Designing a minibinder for a small acid-soluble spore protein

A lone phenylalanine sits at the very tip of the target's C-terminal tail, offering an aromatic ring at one end of a mostly helical binding site. The target is an alpha/beta-type small acid-soluble spore protein from Bacillota, and the binder is a helical miniprotein of 85 residues. All structures and outcomes here are computed, and none comes from a measurement.

Target sequence: MARRSRRNRRTVVPQAEQVLDRYKYEVASELGLANQIQTGGWNNLTTREVGQIGGQMVKRMIQDAEQQLQGKKF

Starting binder: MSEIEKKFKENVKEIVDFLNENRGAKLDSEEIFEFAMESVEEAETPEEALESFGKILEKKYDDEIIPLLLLAFLEFLKELQEANS

In silico complex, binder last:
């Protein structure tokens, strides 16, 4: 009988990556970078532009999460 | 430890292991879990906990690492909020 697989640890990371891809493109669009990414991929961006996307992603994620939670107590 | 907290701790470990193995990070999952629990303990609302944890992460870690941890923490906060409703 096959032993239980240890490779089933991918449940959280794959789901999170789908959400993060949406944030990345949404933020890139807001920064005016979406067309550069579509034509030349992520390699078409400077280090500064990549950093801008990352920082703005975190900010946007926190803003969206605050709306979802709506200030209710624990 | 509650079942919701155990699940979150396991999710943090999965994320940290992924980042360490695949992204060259040198993260300590126990340390990050403790930061998250401290943030919940200090807060009256889930938003306060999220802001506190987010600030700790921004201060200590690179932008590449933060989004995965924030999503896991948000799911944890939603589960806590639902358990108390």
């Amino acid at each position: 009988m096959a032993r239980r697989s240890r490779r089933n640890r991918r449940t959280v990371v794959p789901q999170a990556e789908q959400v993060l891809d949406r944030y990345k493109y949404e933020v890139a669009s807001e920064l005016g970078l979406a067309n550069q990414i579509q034509t030349g991929g992520w390699n078409n961006l400077t280090t500064r532009e990549v950093g801008q996307i990352g920082g703005q992603m975190v900010k946007r994620m926190i803003q969206d999460a605050e709306q979802q939670l709506q200030g209710k107590k624990f | 430890m509650s079942e919701i907290e155990k699940k979150f701790k396991e999710n943090v470990k999965e994320i940290v292991d992924f980042l360490n193995e695949n992204r060259g990070a040198k993260l300590d999952s126990e340390e990050i879990f403790e930061f998250a629990m401290e943030s919940v303990e200090e807060a009256e609302t889930p938003e306060e906990a999220l802001e506190s944890f987010g600030k700790i992460l921004e201060k200590k870690y690179d932008d590449e690492i933060i989004p995965l941890l924030l999503l896991a923490f948000l799911e944890f906060l939603k589960e806590l909020q639902e358990a108390n409703s």

In the starting model, the binder's first helix lies against target Val12 and Val13. Its third and fourth helices cover a nonpolar surface that includes target Leu20, Val58, Met61, Ile62 and Leu69, and they also gather around the terminal Phe74. Every mutation is made in the binder, and each mutant is compared with the reference, meaning the best design so far.

Binder Lys78, in the fourth helix, rests against target Gln68 and hydrogen bonds to it. Is the K78L mutant predicted to be a stronger binder than the reference, or a weaker one?

Result: A weaker one, by prediction, so lysine stays. The mutant cannot be placed reliably on the target, which leaves the cause unclear.

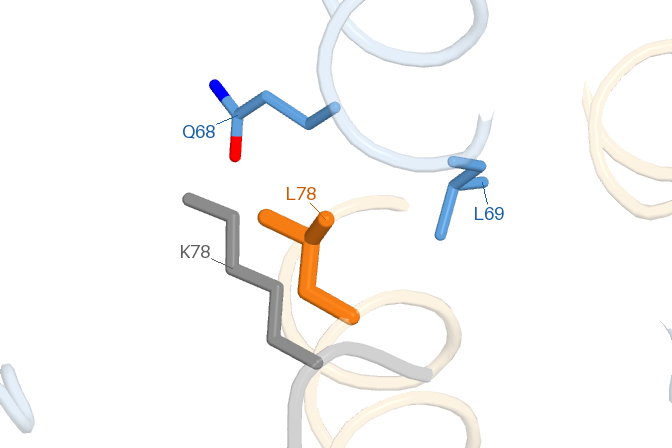
K78L near target Gln68 and Leu69, with the old side chain in gray, the new one in orange and target residues in blue. Throughout, dashed lines are the polar contacts of just the one model drawn; only those that persist from model to model count as bonds in the text.

Next door, binder Leu77 touches the ring of target Phe74. How does L77V change the predicted affinity?

Result: It probably leaves it unchanged, and the reference stands. Valine still reaches the ring, which may be enough, although binder Pro46 loses touch with target Lys73, and binder Leu74 with target Leu69.

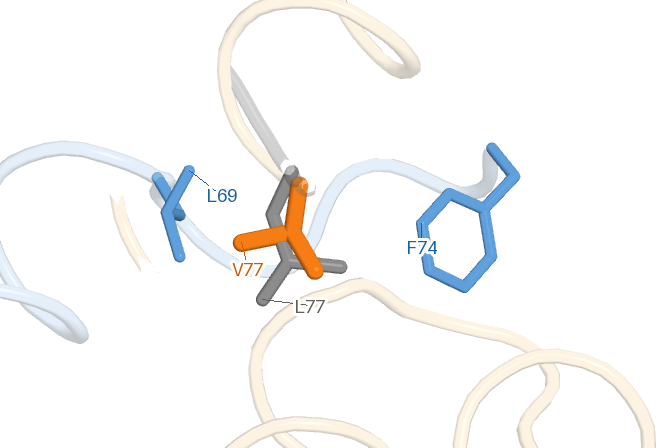
L77V beside target Leu69 and Phe74.

In the first helix, binder Glu14 hydrogen bonds to the backbone of target Val12. How would you expect the E14A mutant to bind compared with the reference?

Result: It is predicted to bind more weakly and is set aside. No dependable bound arrangement emerges. An alanine side chain cannot hydrogen bond, so this end of the interface may have lost an anchor.

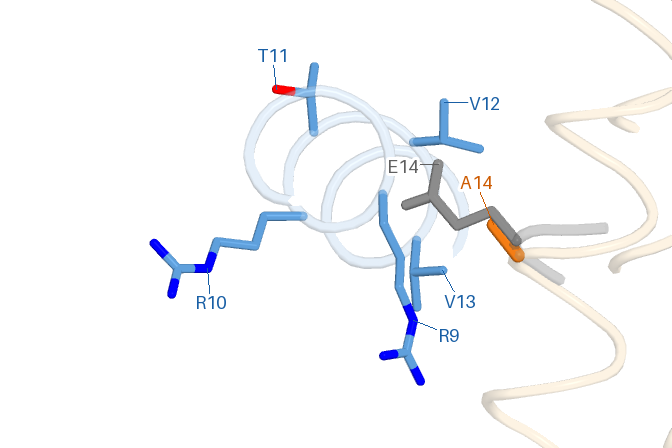
E14A with the target stretch from Arg9 to Val13.

Binder Glu47, early in the third helix, touches target Glu66, Leu69, Gln70 and Gly71, and hydrogen bonds to the backbone of the last two. Is the E47V mutant going to bind worse in the model?

Result: No, it is predicted to bind better, and it becomes the reference. Valine gives up the hydrogen bonds but stays against target Glu66 and Leu69, while binder Leu70 gains contact with target Ile62. Removing a negative charge beside the target's glutamate probably outweighs the lost bonds.

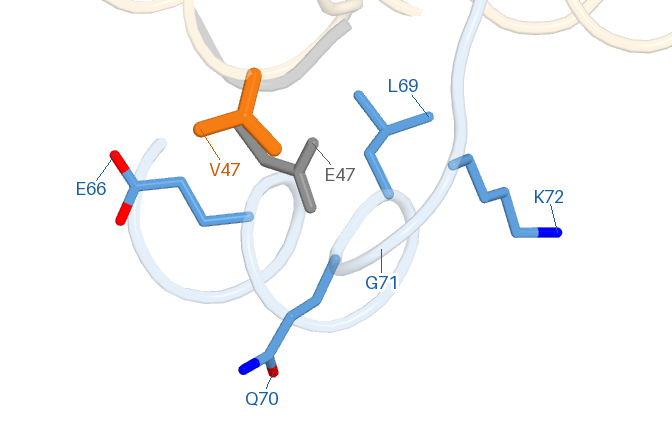
E47V among target Glu66, Leu69, Gln70, Gly71 and Lys72.

Farther along that helix, binder Glu58 leans on target Val58. Does the charge reversal E58K improve complementarity at the interface?

Result: No, predicted binding is essentially unchanged, and glutamate stays. Lysine only grazes the target valine, a nonpolar neighbour that presumably has little preference between the two charges.

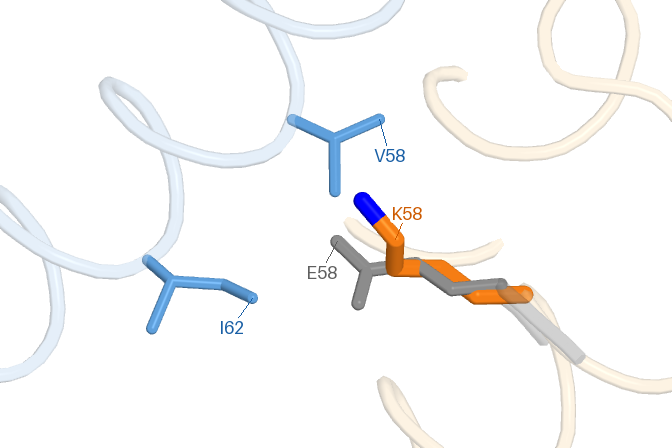
E58K near target Val58 and Ile62.

Binder Val47 now lies against target Glu66 and Leu69. Which better describes the modelled V47D mutant, a stronger binder than the reference or a weaker one?

Result: A weaker one in the model, so valine is retained. Aspartate touches target Glu66 but not Leu69, and new contacts elsewhere along the target's tail do not compensate. Both acidic residues fare worse here than valine, which suggests repulsion from target Glu66.

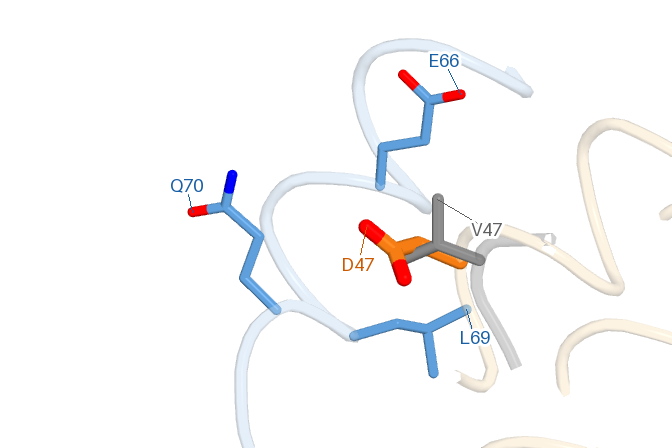
V47D with target Glu66, Leu69 and Gln70.

In the fourth helix, binder Leu68 meets target Leu20. What does L68E do to the computed affinity?

Result: It probably lowers it, and the mutation is dropped. Glutamate still reaches target Leu20, but holding a charge against a nonpolar side chain likely costs it favorable contact with water.

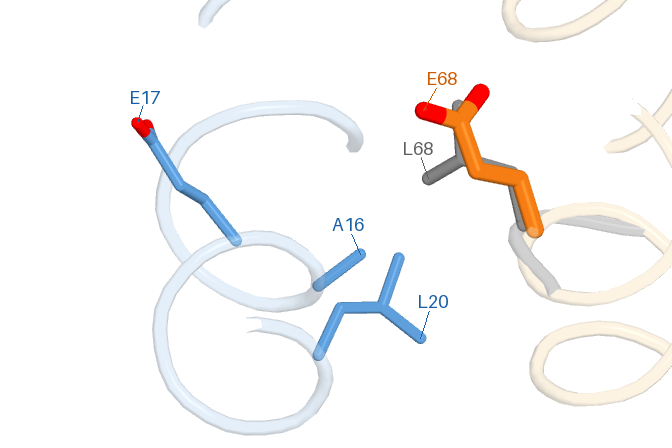
L68E beside target Ala16, Glu17 and Leu20.

The mutation L68M replaces the same binder leucine, again starting from its contact with target Leu20. How should this mutant's predicted binding compare with the reference?

Result: It is predicted to bind more tightly and becomes the reference. Methionine keeps target Leu20 and also reaches Val13 and Ala16. Its flexible, unbranched chain seems to cover more of this nonpolar patch.

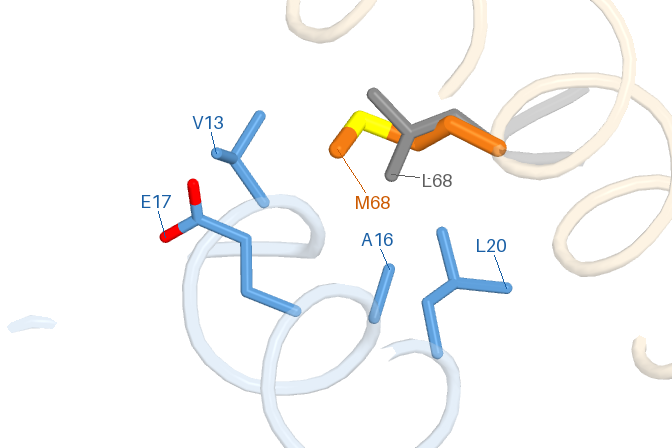
L68M with target Val13, Ala16, Glu17 and Leu20.

Binder Ala43, in a loop, brushes target Phe74. Binder Glu51, in the third helix, sits near the like charge of target Glu66, and binder Leu70, in the fourth, touches target Met61 and Ile62. Is a mutant combining A43F, E51Q and L70A expected to bind worse?

Result: No, about equally by prediction, and none of the three is kept. Binder Gln51 hydrogen bonds to target Glu66 and touches Ile62, while the new phenylalanine and alanine make only glancing contact. A gain at position 51 may offset a loss at 70, but the effects cannot be separated.

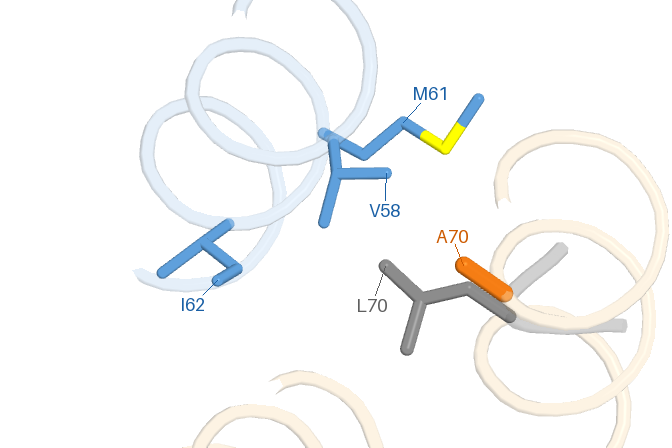
L70A near target Val58, Met61 and Ile62.

Binder Ala43 therefore still skims target Phe74 from its loop. Does A43D improve the fit between the two proteins?

Result: No, computed binding stays about the same, and alanine remains. Aspartate hardly meets the ring either, and nearby contacts shift in both directions. This position appears too peripheral to matter much.

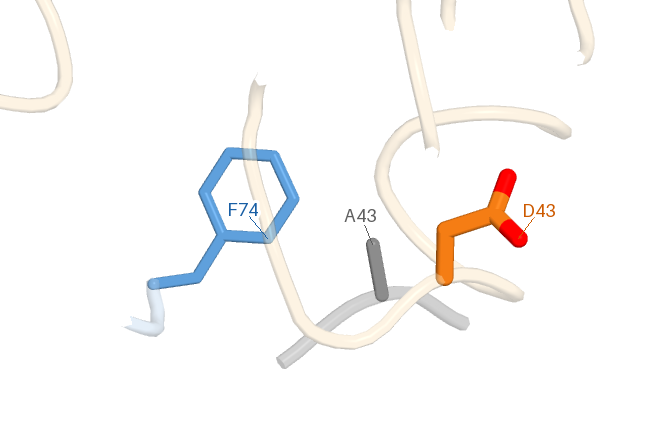
A43D near target Phe74.

In the current reference, binder Lys78 hydrogen bonds to target Gln68. Does K78A make a stronger predicted binder, or a weaker one?

Result: Neither; it is predicted to bind equivalently, so the reference holds. Alanine has no lasting contact with the target, implying that the lysine's hydrogen bond is dispensable in this design.

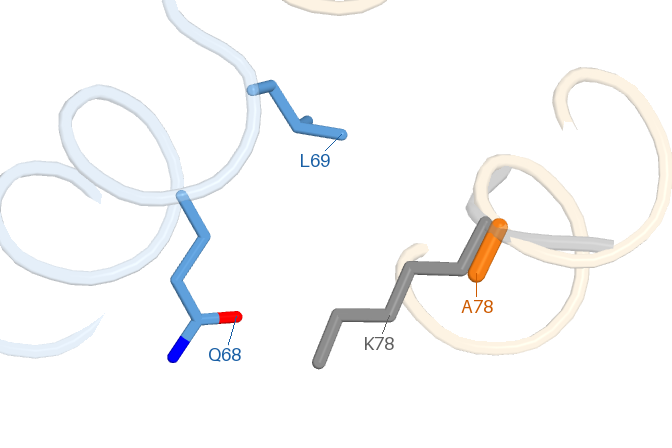
K78A with target Gln68 and Leu69.

Binder Ala36 lies in the second helix and makes no consistent contact with the target. How does A36G change the modelled affinity?

Result: It probably raises it, and the mutant becomes the reference. Glycine makes no consistent contact either. Elsewhere, binder Met68 trades target Ala16 for Glu17, and binder Lys78 settles against target Gln68. The binder's helices may have adjusted, but the contacts do not explain the gain.

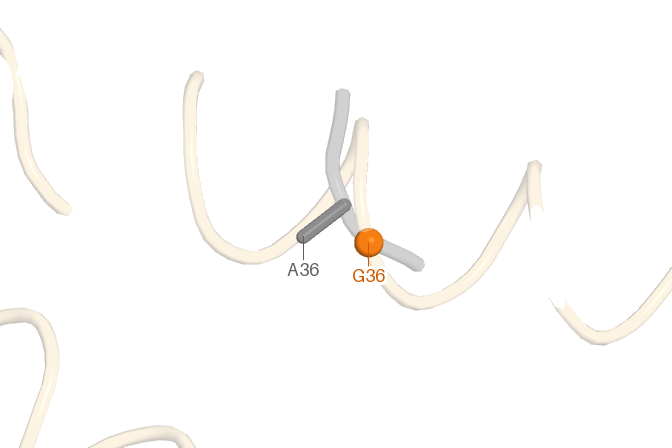
A36G, with no target residue close enough to be drawn.

Binder Asp63, early in the fourth helix, lies against target Gly54 and Gly55. How would you expect the D63F mutant to bind relative to the reference?

Result: It binds more weakly in the model, so aspartate stays. The ring touches both glycines and adds target Gly51, but binder Glu14 loses its packing against target Arg10, and binder Pro46 against target Lys72. Glycines offer no side chains to enclose a ring, so the extra bulk may nudge the partners out of alignment.

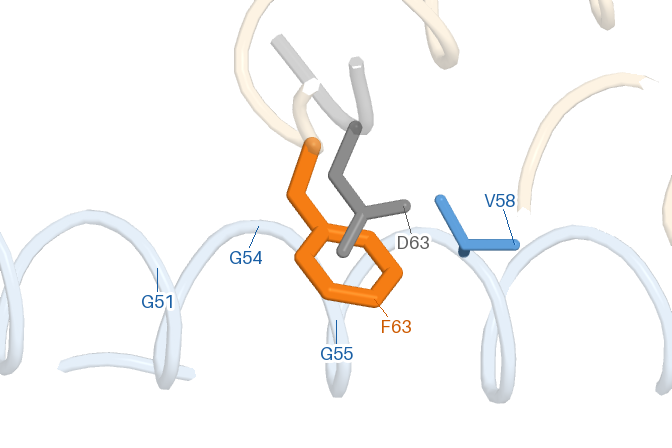
D63F beside target Gly51, Gly54, Gly55 and Val58.

Midway along the fourth helix, binder Leu74 touches target Ala65 and Leu69. Is the L74F mutant going to bind worse in the prediction?

Result: No, it is predicted to bind about equally, and leucine is retained. The ring keeps both contacts and adds target Gln68. However, binder Lys78 lets go of that glutamine, and the salt bridge from binder Arg23 to target Glu17 disappears, so gains and losses may cancel.

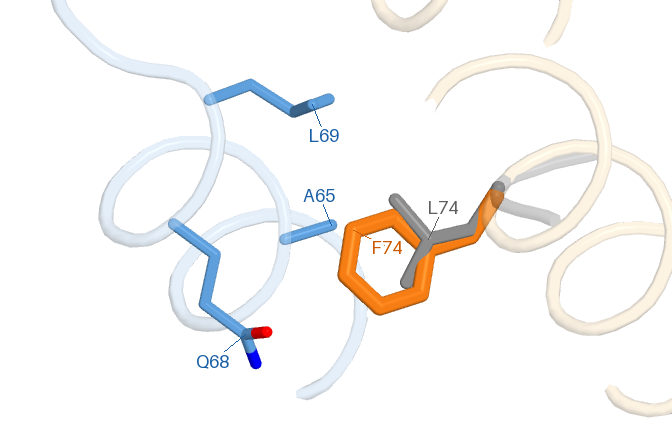
L74F with target Ala65, Gln68 and Leu69.

In the same helix, binder Pro67 nestles among target Leu20, Met57, Val58 and Met61. Binder Leu77 touches target Leu69 and Phe74, and binder Gln81 touches target Lys72. Do P67Y, L77Y and Q81Y together improve complementarity?

Result: No, predicted binding becomes far worse, and all three are discarded. The complex has no trustworthy modelled arrangement. Crowding by the large rings is plausible, particularly at the enclosed position 67, but no single tyrosine can be blamed.

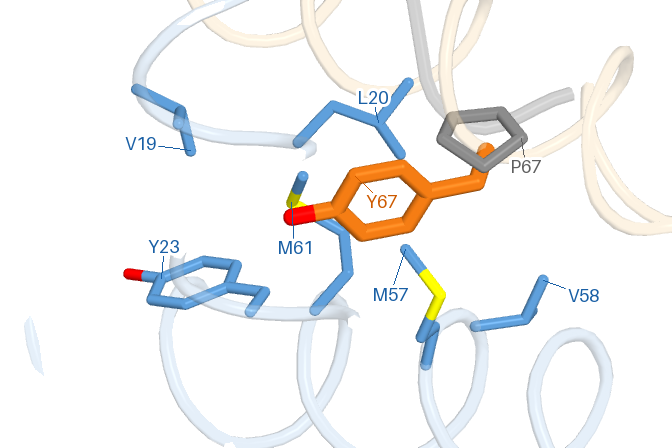
P67Y among target Val19, Leu20, Tyr23, Met57, Val58 and Met61.

Binder Glu64, also in the fourth helix, has no regular partner on the target, while binder Pro67 and Gln81 have the contacts just described. Do E64D, P67G and Q81A together give a stronger predicted binder, or a weaker one?

Result: A stronger one, by prediction, and all three enter the reference. Binder Asp64 stays clear of the target, Gly67 only brushes target Leu20 and Met61, and binder Ala81 still meets target Lys72. Binder Asp63 gains contact with target Val58. Less bulk may let the helices settle together, though the credit belongs to the set.

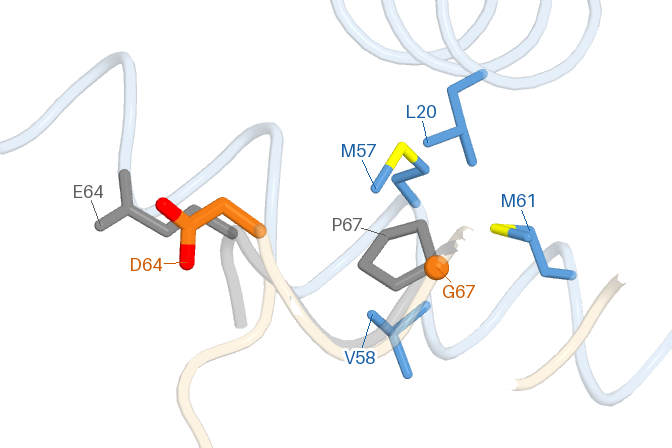
P67G and E64D with target Leu20, Met57, Val58 and Met61.

In this reference, binder Lys78 both touches target Gln68 and hydrogen bonds to it. How does K78L change the predicted affinity in this setting?

Result: It probably leaves it unchanged, and lysine stays. Leucine turns to target Leu69 and Lys72, perhaps replacing the polar contact with nonpolar packing. The same mutation sets back the starting design, so its effect seems to depend on the rest of the binder.

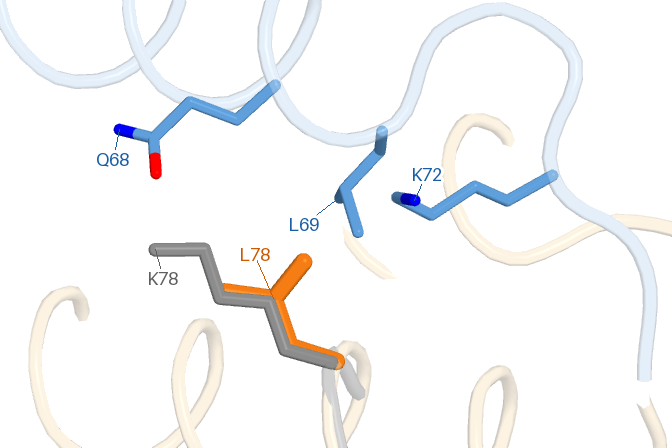
K78L beside target Gln68, Leu69 and Lys72.

Binder Pro46 opens the third helix and touches target Leu69, Lys72, Lys73 and Phe74. How is the P46I mutant expected to bind compared with the reference?

Result: It is predicted to bind more weakly, so proline is kept. Isoleucine gains a backbone-to-backbone hydrogen bond with target Lys72 but loses Lys73, and binder Leu50 comes away from target Ala65, Glu66 and Leu69. Proline suits the start of a helix, and its compact ring may keep this one seated on the target.

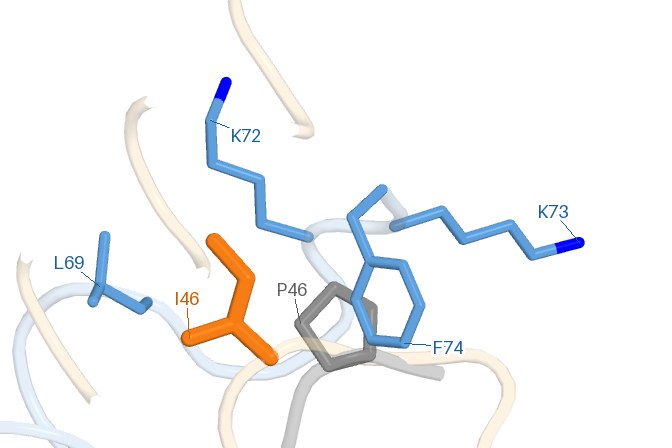
P46I with target Leu69, Lys72, Lys73 and Phe74.

The best design overall carries A36G, E47V, E64D, P67G, L68M and Q81A. It is predicted to bind far better than the starting binder, and its interface is modelled with confidence.

Final binder: MSEIEKKFKENVKEIVDFLNENRGAKLDSEEIFEFGMESVEEAETPVEALESFGKILEKKYDDDIIGMLLLAFLEFLKELAEANS

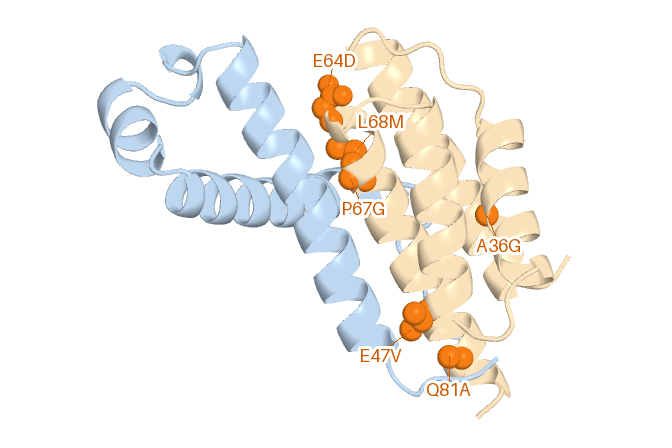
The whole final complex, with the target in pale blue, the binder in pale orange and the side chains that differ from the start as orange spheres.

For this target, the predictions favor a largely nonpolar binder face. Methionine at binder position 68 joins Leu71 over target Ala16 and Leu20. Binder Val47, Leu50, Leu74 and Leu77 surround target Leu69, while binder Pro46, with Val40, Ala49 and Leu80, cradles target Phe74. At the edges, the models favor keeping binder Glu14 and Asp63, which hydrogen bond to the target's backbone. They also favor glycine at binder position 36, for unclear reasons, and at 67 when accompanied by Asp64 and Ala81. Binder positions 43 and 58 tolerate the changes tried, as does 78 in the later designs.

The predictions argue against acidic side chains at binder positions 47 and 68, alanine at 14, isoleucine at 46, phenylalanine against the target's glycines, and tyrosines placed together at binder positions 67, 77 and 81.